# Reading a Basic Patch: A Nanobody Against a NusG-like Domain

On one strand of this target, a glutamate sits just past two neighboring lysines, an acid at the edge of a strongly basic patch. A binder that settles here must satisfy both kinds of charge. The target is a NusG-like N-terminal domain-containing protein from Flavobacteriales; NusG-family proteins bind RNA polymerase and influence transcription elongation. The binder is a nanobody, which meets its target mainly through three loops, CDR1, CDR2 and CDR3.

Every structure and every binding outcome below was computed; none was measured.

Target sequence: MNTKNWFVLHTKPRNELKVTERLSAIGIEVYAPTRLEVRQWSDRSKKVEVPLLPSMVLVHLDEQDTSKVFQVTGVVRYLFEQGKRACISNDEVLAMKCYLENKFNIEVKNLSEGDIINVPLLNQDAKILKLQGKKCMARLQSLGAVVSFQLS

Starting nanobody: DVQLVESGGGLVQPGGSLRLSCAYSGSTFGITTVDWYRQAPGKERELVAGITIRRFGSADSTNYADSVKGRFTISRDSAKNTVYLQMNSLKPEDTAVYYCNADWGAYDEEYDYWGQGTQVTVSS

The two are predicted to dock like this:
């Protein structure tokens, strides 16, 4: 019997990675997706972690355990939608990982920048930011993350 | 802050093997790359091998200097926060102090950290 859900936890700005580390240290499963940016410095390039979900991390908890996160410095509050904690199913988190890794193809006709579409498997609306050939970038309206995918 | 502790250096005969360890601790979630460098007396420090750390479903990636490809292997044990350098088929020209270096980067902040080094001597 699996009673855990993924909840959206708001953090202080620039604390996403620290909060992730602290929550993990107390046994809470956390997802804080990042991209690596390459920056040129001196005689070599460096790679820098940049969160894909600004000021947010996802935590995997039973409903009874949701207050445990407040032990951790940098946690602000849960995000709420329509009076309830914003909640993402396990399947939806898996889909998000796949989209963030650019592993989905989407069949959509007549897309233009600025259009709002429902992203399959996430069941979330996203605004199209950029189209280049078959490659598409879009912002998830609820979570603010930018996803990339291929149009078929 | 991040702290790095190297171990595993020593004296070995040509053709022998050693495994170096770099244990990292502190604010580790910002560590993006752990590299091994070496410096022989009178020479410039040079990159030997590096590992780019990916979390949450991605595989780490590795790179090697041409002079060590096929002989050295870099790997990571994430549970122990340790990066290893397995050095096989060692040659006298591999003699150097080996340093662990970690790049830490998040947002607009960038730091790098160095261990104190461990001596590797390849000699008859």
């Amino acid at each position: 019997m699996n009673t855990k859900n993924w909840f959206v936890l708001h953090t202080k700005p620039r604390n996403e990675l620290k909060v992730t580390e602290r929550l993990s240290a107390i046994g809470i499963e956390v997802y804080a997706p990042t991209r690596l940016e390459v920056r040129q410095w001196s005689d070599r390039s460096k790679k820098v972690e940049v969160p894909l979900l600004p000021s947010m991390v996802l935590v995997h908890l039973d409903e009874q355990d949701t207050s445990k996160v407040f032990q951790v410095t940098g946690v602000v509050r849960y995000l709420f939608e329509q009076g309830k904690r914003a909640c993402i199913s396990n399947d939806e988190v898996l889909a998000m990982k796949c989209y963030l890794e650019n592993k989905f193809n989407i069949e959509v006709k007549n897309l233009s920048e600025g259009d709002i579409i429902n992203v399959p498997l996430l069941n979330q609306d996203a605004k199209i930011l950029k189209l280049q050939g078959k490659k598409c970038m879009a912002r998830l309206q609820s979570l603010g993350a930018v996803v990339s995918f291929q149009l078929s | 802050d991040v702290q790095l502790v190297e171990s595993g250096g020593g004296l070995v005969q040509p053709g022998g093997s050693l495994r170096l360890s770099c244990a990292y601790s502190g604010s580790t979630f910002g560590i993006t790359t752990v590299d091994w460098y070496r410096q022989a007396p009178g020479k410039e420090r040079e990159l030997v091998a590096g590992i780019t750390i990916r979390r949450f479903g991605s595989a780490d990636s590795t790179n090697y200097a041409d002079s060590v490809k096929g002989r050295f292997t870099i790997s990571r044990d994430s549970a122990k926060n340790t990066v290893y350098l397995q050095m096989n088929s060692l040659k006298p020209e591999d003699t150097a102090v080996y340093y662990c270096n970690a790049d830490w980067g998040a947002y607009d902040e960038e730091y790098d950290y160095w261990g104190q080094g461990t001596q590797v001597t390849v000699s008859s």

Nanobody residues are numbered sequentially along the chain shown. The glutamate is target Glu49, and its neighbors are Lys46 and Lys47. In the starting model, binder Arg54 and Arg55 in CDR2 formed salt bridges with Glu49, while Asp103 and Asp112 in CDR3 paired with Lys46. Phe56 in CDR2 packed on target Tyr31 and Ala32. Each step below changed the running best, which at first was this starting design.

## 1. Thr52→Arg, Ala106→Leu, Glu109→Asp

Thr52, in CDR2, hydrogen-bonded to target Lys47. In CDR3, Ala106 lightly brushed Leu17, Val48 and Glu49, and Glu109 had no lasting contact.

With these three mutations in place, predicted binding fell, and the running best was kept. The model gave no reliable placement for the variant, so its new contacts cannot be read. One likely factor is that Arg52 brought a positive charge toward Lys47, which is also positive.

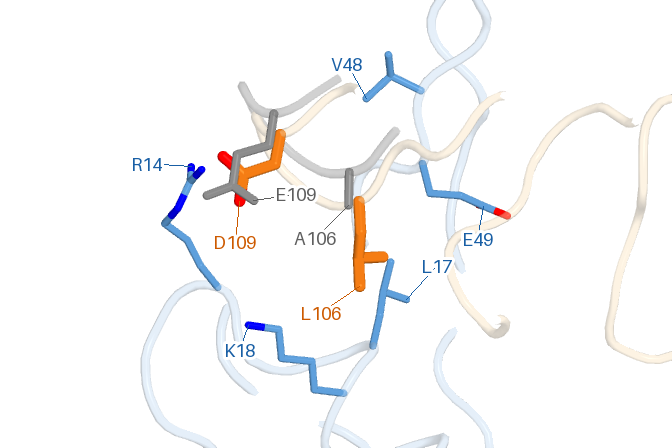
Ala106→Leu and Glu109→Asp laid onto the earlier design's pose, with the old side chains gray, the new ones orange and target residues, including Leu17, Lys18 and Glu49, blue. In every panel, a dashed line is a polar contact in that particular model; some don't hold up in repeat predictions, and the text doesn't count them.

## 2. Gly30→Leu, Ile31→Lys, Gly105→Trp

Gly30 and Ile31, in CDR1, made no steady contact with the target. Gly105, in CDR3, shared a backbone-to-backbone hydrogen bond with target Glu49.

The combined entry for Gly30→Leu, Ile31→Lys and Gly105→Trp listed its predicted effect on binding as unfavorable. The running best stood. No dependable arrangement emerged for the new side chains. Tryptophan's bulk, arriving where glycine had no side chain at all, may have disturbed the close approach to Glu49.

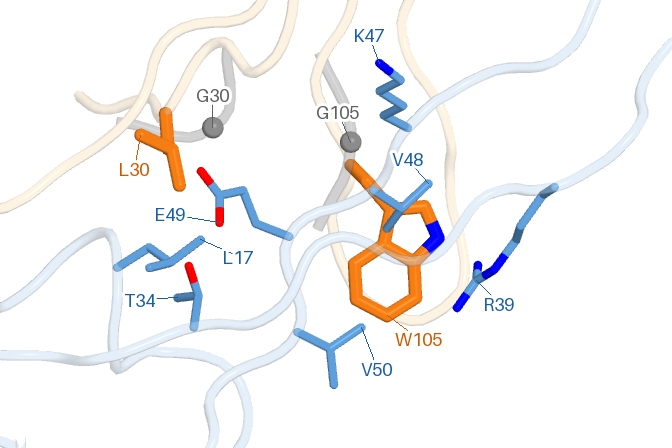
Gly105→Trp and Gly30→Leu laid onto the earlier design's pose, near target Lys47, Val48 and Glu49.

## 3. Gly26→Asp, Phe56→Lys, Gly105→Asn

Gly26, in CDR1, only grazed target Glu21. Phe56 packed on Tyr31 and Ala32, and Gly105 held its backbone hydrogen bond with Glu49.

For the variant with Gly26→Asp, Phe56→Lys and Gly105→Asn, predicted affinity decreased relative to the running best, which did not change. The modelled pose was too uncertain to show replacement contacts. Lysine has no aromatic ring to set against Tyr31, a plausible part of the loss.

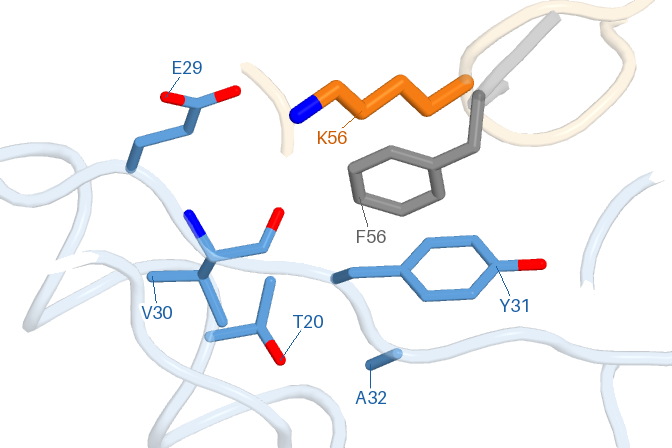
Phe56→Lys laid onto the earlier design's pose, with target residues including Val30, Tyr31 and Ala32.

## 4. Ile31→Tyr, Thr33→Gln, Thr52→Tyr

In CDR1, Ile31 had no steady partner and Thr33 lightly touched target Lys47. Thr52 in CDR2 hydrogen-bonded to that same lysine.

Together, Ile31→Tyr, Thr33→Gln and Thr52→Tyr within the binding region disfavored predicted binding to the target, so the earlier design was retained. Where the new side chains would rest could not be established. Tyrosine is much larger than threonine and may have fitted poorly beside Lys47.

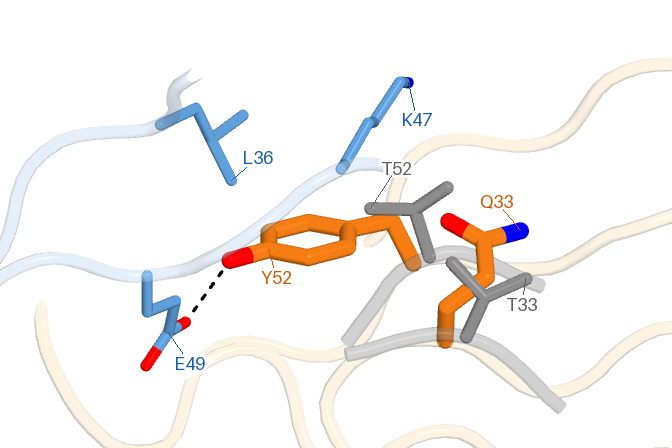
Thr52→Tyr and Thr33→Gln, with target residues Leu36, Lys47 and Glu49.

## 5. Ile53→Arg, Gly105→Arg

Ile53, in CDR2, made slight contact with target Leu36 and Glu49. Gly105 contributed its backbone hydrogen bond to Glu49.

Given Ile53→Arg and Gly105→Arg, the model expected binding that was diminished, and the running best carried on unchanged. Its placement of the variant could not be trusted. Opposite charge alone would favor arginine near Glu49, so the long side chain's size at position 105 is the likelier problem, though the pair leaves this unproven.

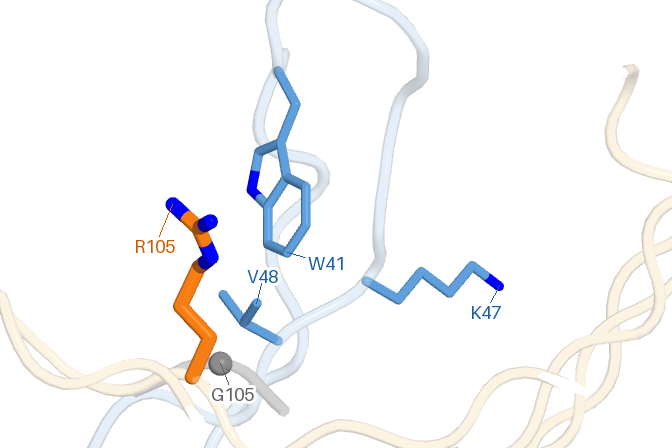
Gly105→Arg, with target residues Trp41, Lys47 and Val48.

## 6. Thr28→Ser, Phe56→Ile, Gly57→Gln

Thr28, in CDR1, hydrogen-bonded to target Glu21. In CDR2, Phe56 packed on Tyr31 and Ala32, while its neighbor Gly57 just reached Glu101.

The variant carrying Thr28→Ser, Phe56→Ile and Gly57→Gln showed a predicted affinity loss. It was set aside, and its contacts remained unresolved. Isoleucine is greasy like phenylalanine but has no aromatic ring, which may have weakened the packing around Tyr31.

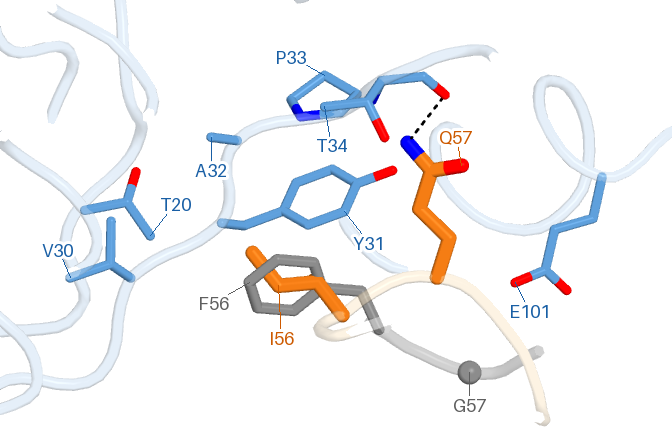
Phe56→Ile and Gly57→Gln, with target residues including Tyr31, Ala32 and Glu101.

## 7. Phe29→Lys, Asp112→Gln

Phe29, in CDR1, packed on target Leu17 and Glu21. Asp112, late in CDR3, formed salt bridges with Arg44 and Lys46.

With Phe29→Lys and Asp112→Gln in place, predicted binding fell, leaving the running best as it was. The model did not settle on a credible pose. Glutamine is neutral and cannot form the salt bridges that Asp112 made, a probable contributor.

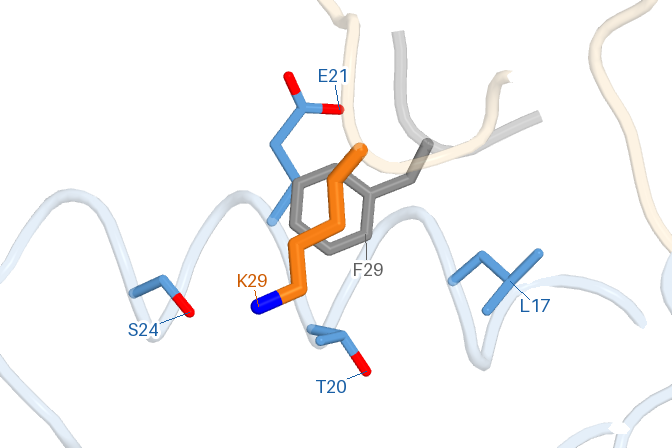
Phe29→Lys, with target residues Leu17, Thr20, Glu21 and Ser24.

## 8. Tyr111→Pro, Asp112→Pro

These neighbors lie near the end of CDR3. Tyr111 touched target Lys46 only lightly, whereas Asp112 bridged Arg44 and Lys46.

The entry for Tyr111→Pro with Asp112→Pro listed its predicted effect on binding as unfavorable, and the pair was not carried forward. No new contacts could be assigned with confidence. Proline, like glutamine, has no charge to offer Arg44 and Lys46, which probably mattered.

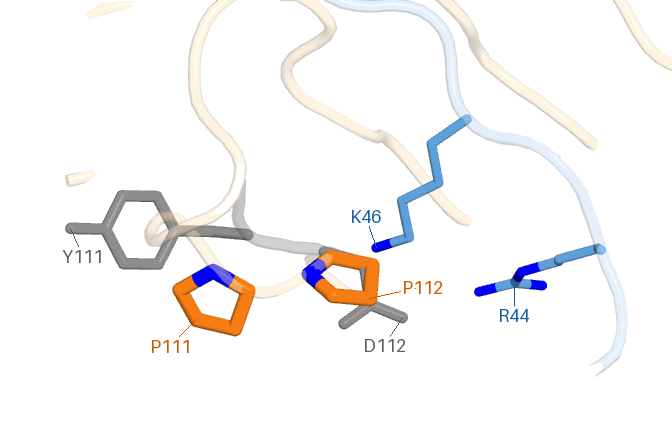
Asp112→Pro and Tyr111→Pro laid onto the earlier design's pose, with target residues Arg44 and Lys46.

## 9. Thr28→Leu, Thr32→Ser

Both residues sit in CDR1. Thr28 hydrogen-bonded to target Glu21. Thr32 packed on Leu36, Lys47 and Val48, and its side chain hydrogen-bonded to the backbone of Lys47.

For the variant with Thr28→Leu and Thr32→Ser, predicted affinity decreased relative to the running best, which remained in use. The resulting interface was too poorly defined to interpret. Serine keeps threonine's hydroxyl group, so the contacts do not clearly explain the result.

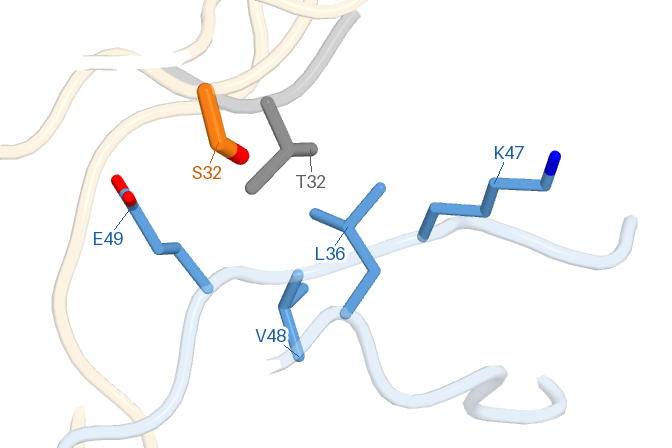
Thr32→Ser, with target residues Leu36, Lys47, Val48 and Glu49.

## 10. Gly57→Ser, Tyr107→Leu, Glu109→Arg

Gly57 in CDR2 brushed Glu101, and Glu109 in CDR3 had no steady contact. Tyr107, also in CDR3, was far busier: it packed on target Arg14, Glu16 and Pro51, and its side chain hydrogen-bonded to Glu16 and to that residue's backbone. Its own backbone hydrogen-bonded to Arg39 and Glu49.

Gly57→Ser, Tyr107→Leu and Glu109→Arg within the binding region together disfavored predicted binding. The running best was unaltered, and the variant's position stayed unclear. Leucine's side chain cannot hydrogen-bond, so the polar contacts around Glu16 were probably forfeited.

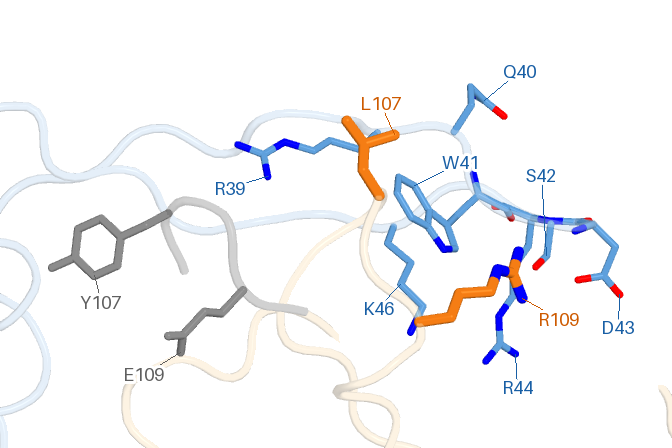
Tyr107→Leu and Glu109→Arg laid onto the earlier design's pose, with target residues including Arg39, Trp41, Arg44 and Lys46.

## 11. Tyr107→Asp, Glu110→Gln

Tyr107 still had the broad set of contacts just described. Glu110, also in CDR3, formed a salt bridge with target Arg39 and packed on Val48.

Given Tyr107→Asp and Glu110→Gln, the model expected binding that was greatly improved, and this variant became the running best. Asp107 packed on Arg14, Asn15 and Leu17, hydrogen-bonded through its side chain to the backbones of Glu16, Leu17 and Lys18, and formed a salt bridge with Lys18. It also lay near Glu16, a like charge. Gln110 packed on Trp41 and Val48.

Elsewhere, Arg54 gained a hydrogen bond to Thr34, Ala106 packed on Leu17, and Arg55 exchanged its salt bridge with Glu49 for one with Glu21. Thr28 lost its hydrogen bond to Glu21, and Asp108 its salt bridge with Arg14. A negative charge at position 107 probably suited Lys18, but the two mutations were not separated.

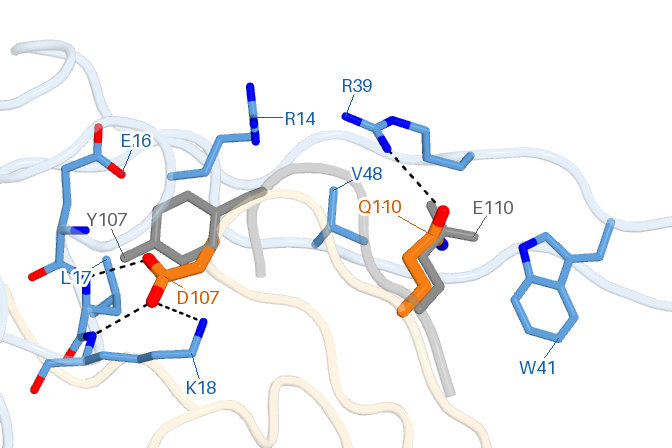
Tyr107→Asp and Glu110→Gln, with the old binder laid onto the new pose, near target residues including Arg14, Glu16, Lys18 and Trp41.

## 12. Phe29→Glu, Glu109→Asp

In the new running best, Phe29 in CDR1 packed on target Leu17, Lys18 and Glu21. Glu109 in CDR3 came just within reach of Lys18.

The variant with Phe29→Glu and Glu109→Asp showed a large predicted affinity loss, so neither mutation was kept. The model offered no firm view of either new side chain. Aspartate preserves the negative charge but is shorter than glutamate, and may have reached Lys18 less well; the pair cannot confirm it.

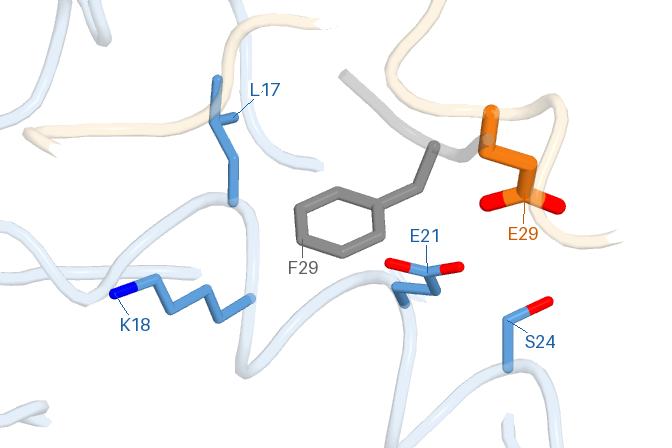
Phe29→Glu, with target residues Leu17, Lys18, Glu21 and Ser24.

## 13. Thr32→Gly, Gly105→Thr

Thr32 in CDR1 packed on target Leu36, Lys47 and Val48 and hydrogen-bonded to the backbone of Lys47. Gly105 in CDR3 had its backbone hydrogen bond with Glu49.

With Thr32→Gly and Gly105→Thr in place, predicted binding fell far, and the running best was kept. Here the new contacts could be read. Gly32 had no steady contact, while Thr105 made backbone hydrogen bonds with Lys47 and Glu49 and packed on Val48. Asp107 also packed on Lys18. Against these gains, Thr52 lost its hydrogen bond to Lys47, and Arg54 lost both its hydrogen bond to Thr34 and its packing on Leu36. Glycine has no side chain to replace threonine's contacts, a likely part of the cost.

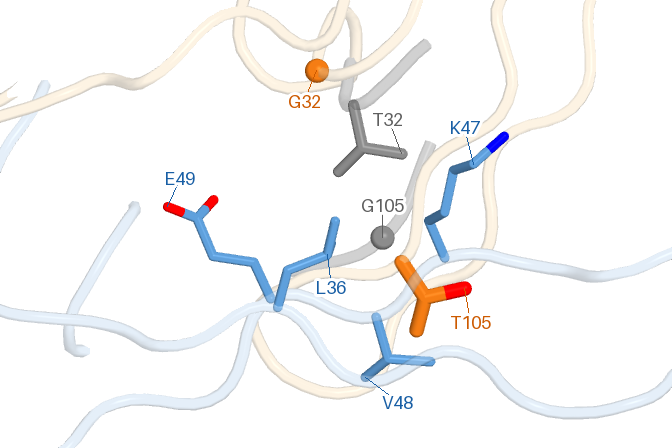
Gly105→Thr and Thr32→Gly, with target residues Leu36, Lys47, Val48 and Glu49.

## 14. Phe29→Glu, Thr33→Ile, Arg54→Gln

In CDR1, Phe29 packed on Leu17, Lys18 and Glu21, and Thr33 on Lys47. Arg54 in CDR2 formed a salt bridge with target Glu49, packed on Leu36, and hydrogen-bonded through its side chain to Thr34 and to that residue's backbone.

The entry for Phe29→Glu, Thr33→Ile and Arg54→Gln listed its predicted effect on binding as strongly unfavorable. The running best survived, and the variant's contacts could not be determined. Neutral glutamine cannot form arginine's salt bridge with Glu49, which probably contributed.

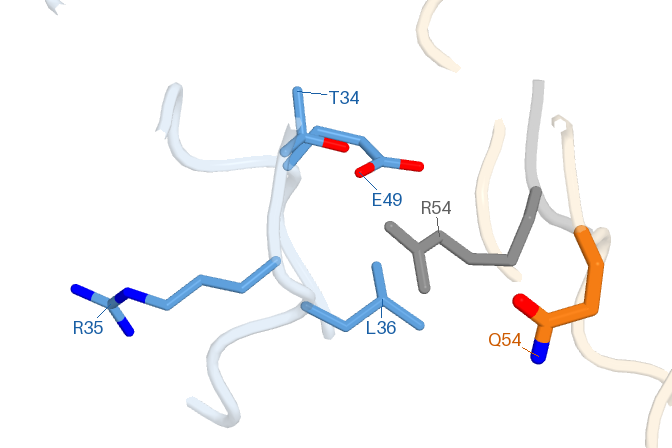
Arg54→Gln laid onto the earlier design's pose, with target residues Thr34, Arg35, Leu36 and Glu49.

## 15. Ser58→Arg, Glu109→Asp

Ser58, in CDR2, made only glancing contact with target Glu101. Glu109 in CDR3 lay at the edge of contact with Lys18.

For the variant with Ser58→Arg and Glu109→Asp, predicted affinity decreased greatly relative to the running best, so the pair was dropped. Neither new side chain had a secure modelled position. Arginine's charge should suit Glu101, so the contacts at position 58 do not explain the loss.

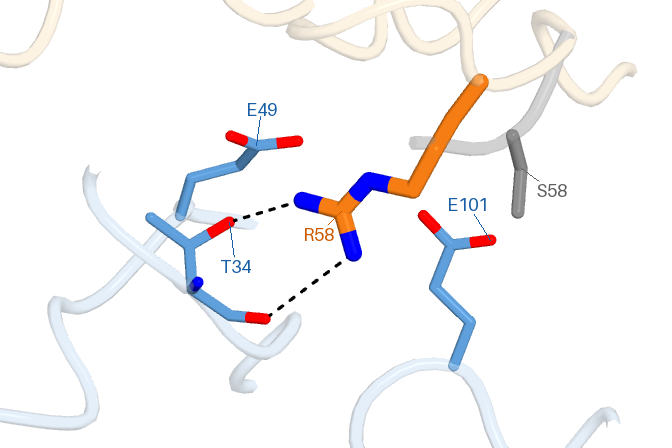
Ser58→Arg, with target residues Thr34, Glu49 and Glu101.

## 16. Gly57→Met, Ser58→Leu, Asp108→Glu

Gly57 and Ser58, neighbors in CDR2, each skimmed target Glu101. Asp108 in CDR3 packed on Arg14.

Gly57→Met, Ser58→Leu and Asp108→Glu within the binding region together strongly disfavored predicted binding, and the running best was retained. The variant's interface was left undefined. Methionine and leucine are greasy and offer little to a charged residue such as Glu101, one possible reason.

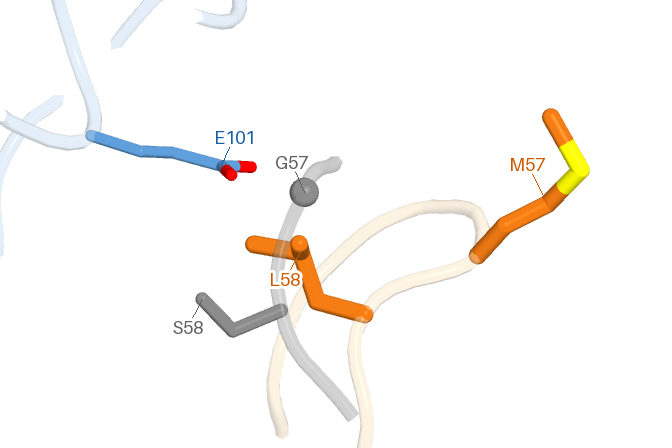
Gly57→Met and Ser58→Leu laid onto the earlier design's pose, with target residue Glu101.

## 17. Phe29→Ile, Gly105→Phe, Asp112→Trp

Phe29 packed on Leu17, Lys18 and Glu21, and Gly105 kept its backbone hydrogen bond with Glu49. Asp112 packed on target Trp41 and Lys46 and formed salt bridges with Arg44 and Lys46.

Given Phe29→Ile, Gly105→Phe and Asp112→Trp, the model expected binding that was greatly diminished. The running best did not move, and no trustworthy new contacts were available. Tryptophan carries no negative charge for Arg44 and Lys46, a probable factor within this three-part change.

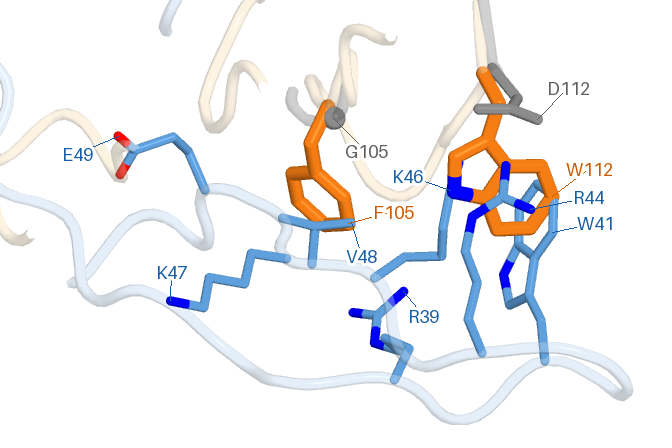
Asp112→Trp and Gly105→Phe laid onto the earlier design's pose, with target residues including Trp41, Arg44, Lys46 and Glu49.

## 18. Phe29→Glu, Ser58→Arg, Ala106→Leu

Phe29 in CDR1 packed on Leu17, Lys18 and Glu21. Ser58 in CDR2 barely met Glu101, and Ala106 in CDR3 packed on Leu17.

The variant with Phe29→Glu, Ser58→Arg and Ala106→Leu showed a clear predicted affinity gain and became the running best. Glu29 packed on Glu21. Arg58 packed on Glu101 and formed a salt bridge with it. Leu106 packed on Leu17, Lys18 and Glu21.

Thr52 also gained packing on Leu36 and Lys47, and Arg55 on Glu49, while Thr32 lost its packing on Leu36, Lys47 and Val48. The opposite charges of Arg58 and Glu101 offer a likely reason, but no variant isolated any of the three mutations.

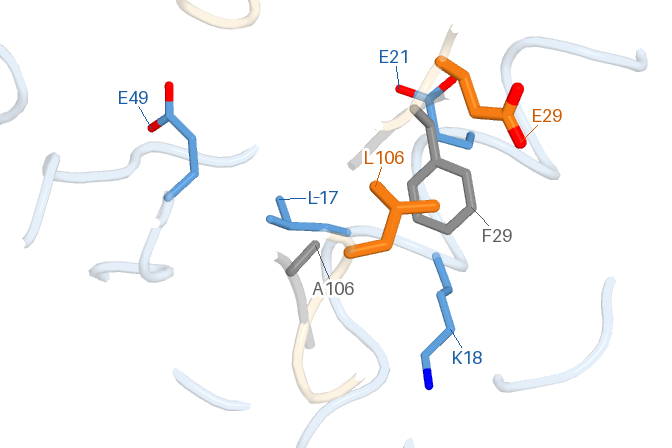
Ala106→Leu and Phe29→Glu, with target residues Leu17, Lys18, Glu21 and Glu49.

## The design that emerged

The overall best was the design from step 18, predicted to bind far better than the start. It carried Phe29→Glu, Ser58→Arg, Ala106→Leu, Tyr107→Asp and Glu110→Gln. Confidence in its modelled interface was only moderate.

Final nanobody: DVQLVESGGGLVQPGGSLRLSCAYSGSTEGITTVDWYRQAPGKERELVAGITIRRFGRADSTNYADSVKGRFTISRDSAKNTVYLQMNSLKPEDTAVYYCNADWGLDDEQYDYWGQGTQVTVSS

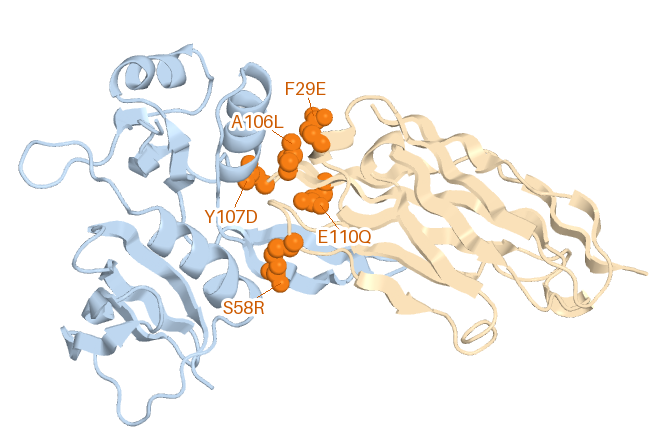
The whole final complex, with the target pale blue, the binder pale orange and the side chains that differ from the start shown as orange spheres.

## What this target wants from a binder

The predictions favor a binder that answers charge with opposite charge. For the basic residues, they favor acids in CDR3: Asp107 and Glu109 near Lys18, and Asp112 near Arg44. Every replacement tried at 112 was neutral, and every one accompanied a loss. At 109, both shorter aspartate and positive arginine appeared only in losing sets. For the acidic residues, the predictions favor arginines in CDR2: Arg54 toward Glu49, Arg55 toward Glu21, and Arg58 toward Glu101. Arg58 also appeared in a losing pair, so its value depends on context or on its companions.

Between the charges, the predictions favor an aromatic side chain at 56, against Tyr31 and Ala32, and small threonines at 32 and 52, beside Lys47. Leucine at 106 covers Leu17 in the final model, though it was also part of an early loss. Gln110 packs on Trp41 and Val48, but was tested only alongside Asp107.

The clearest caution concerns position 105: every side chain tried in place of glycine came with a predicted loss, even threonine, which kept the backbone hydrogen bond to Glu49. Also best avoided are neutral substitutes for the charged residues at 54 and 112, and greasy ones near Glu101. Position 29 remains open, since glutamate there appeared in both losing and winning sets. Because every step combined mutations, these are patterns to test singly, and measured binding could still overturn them.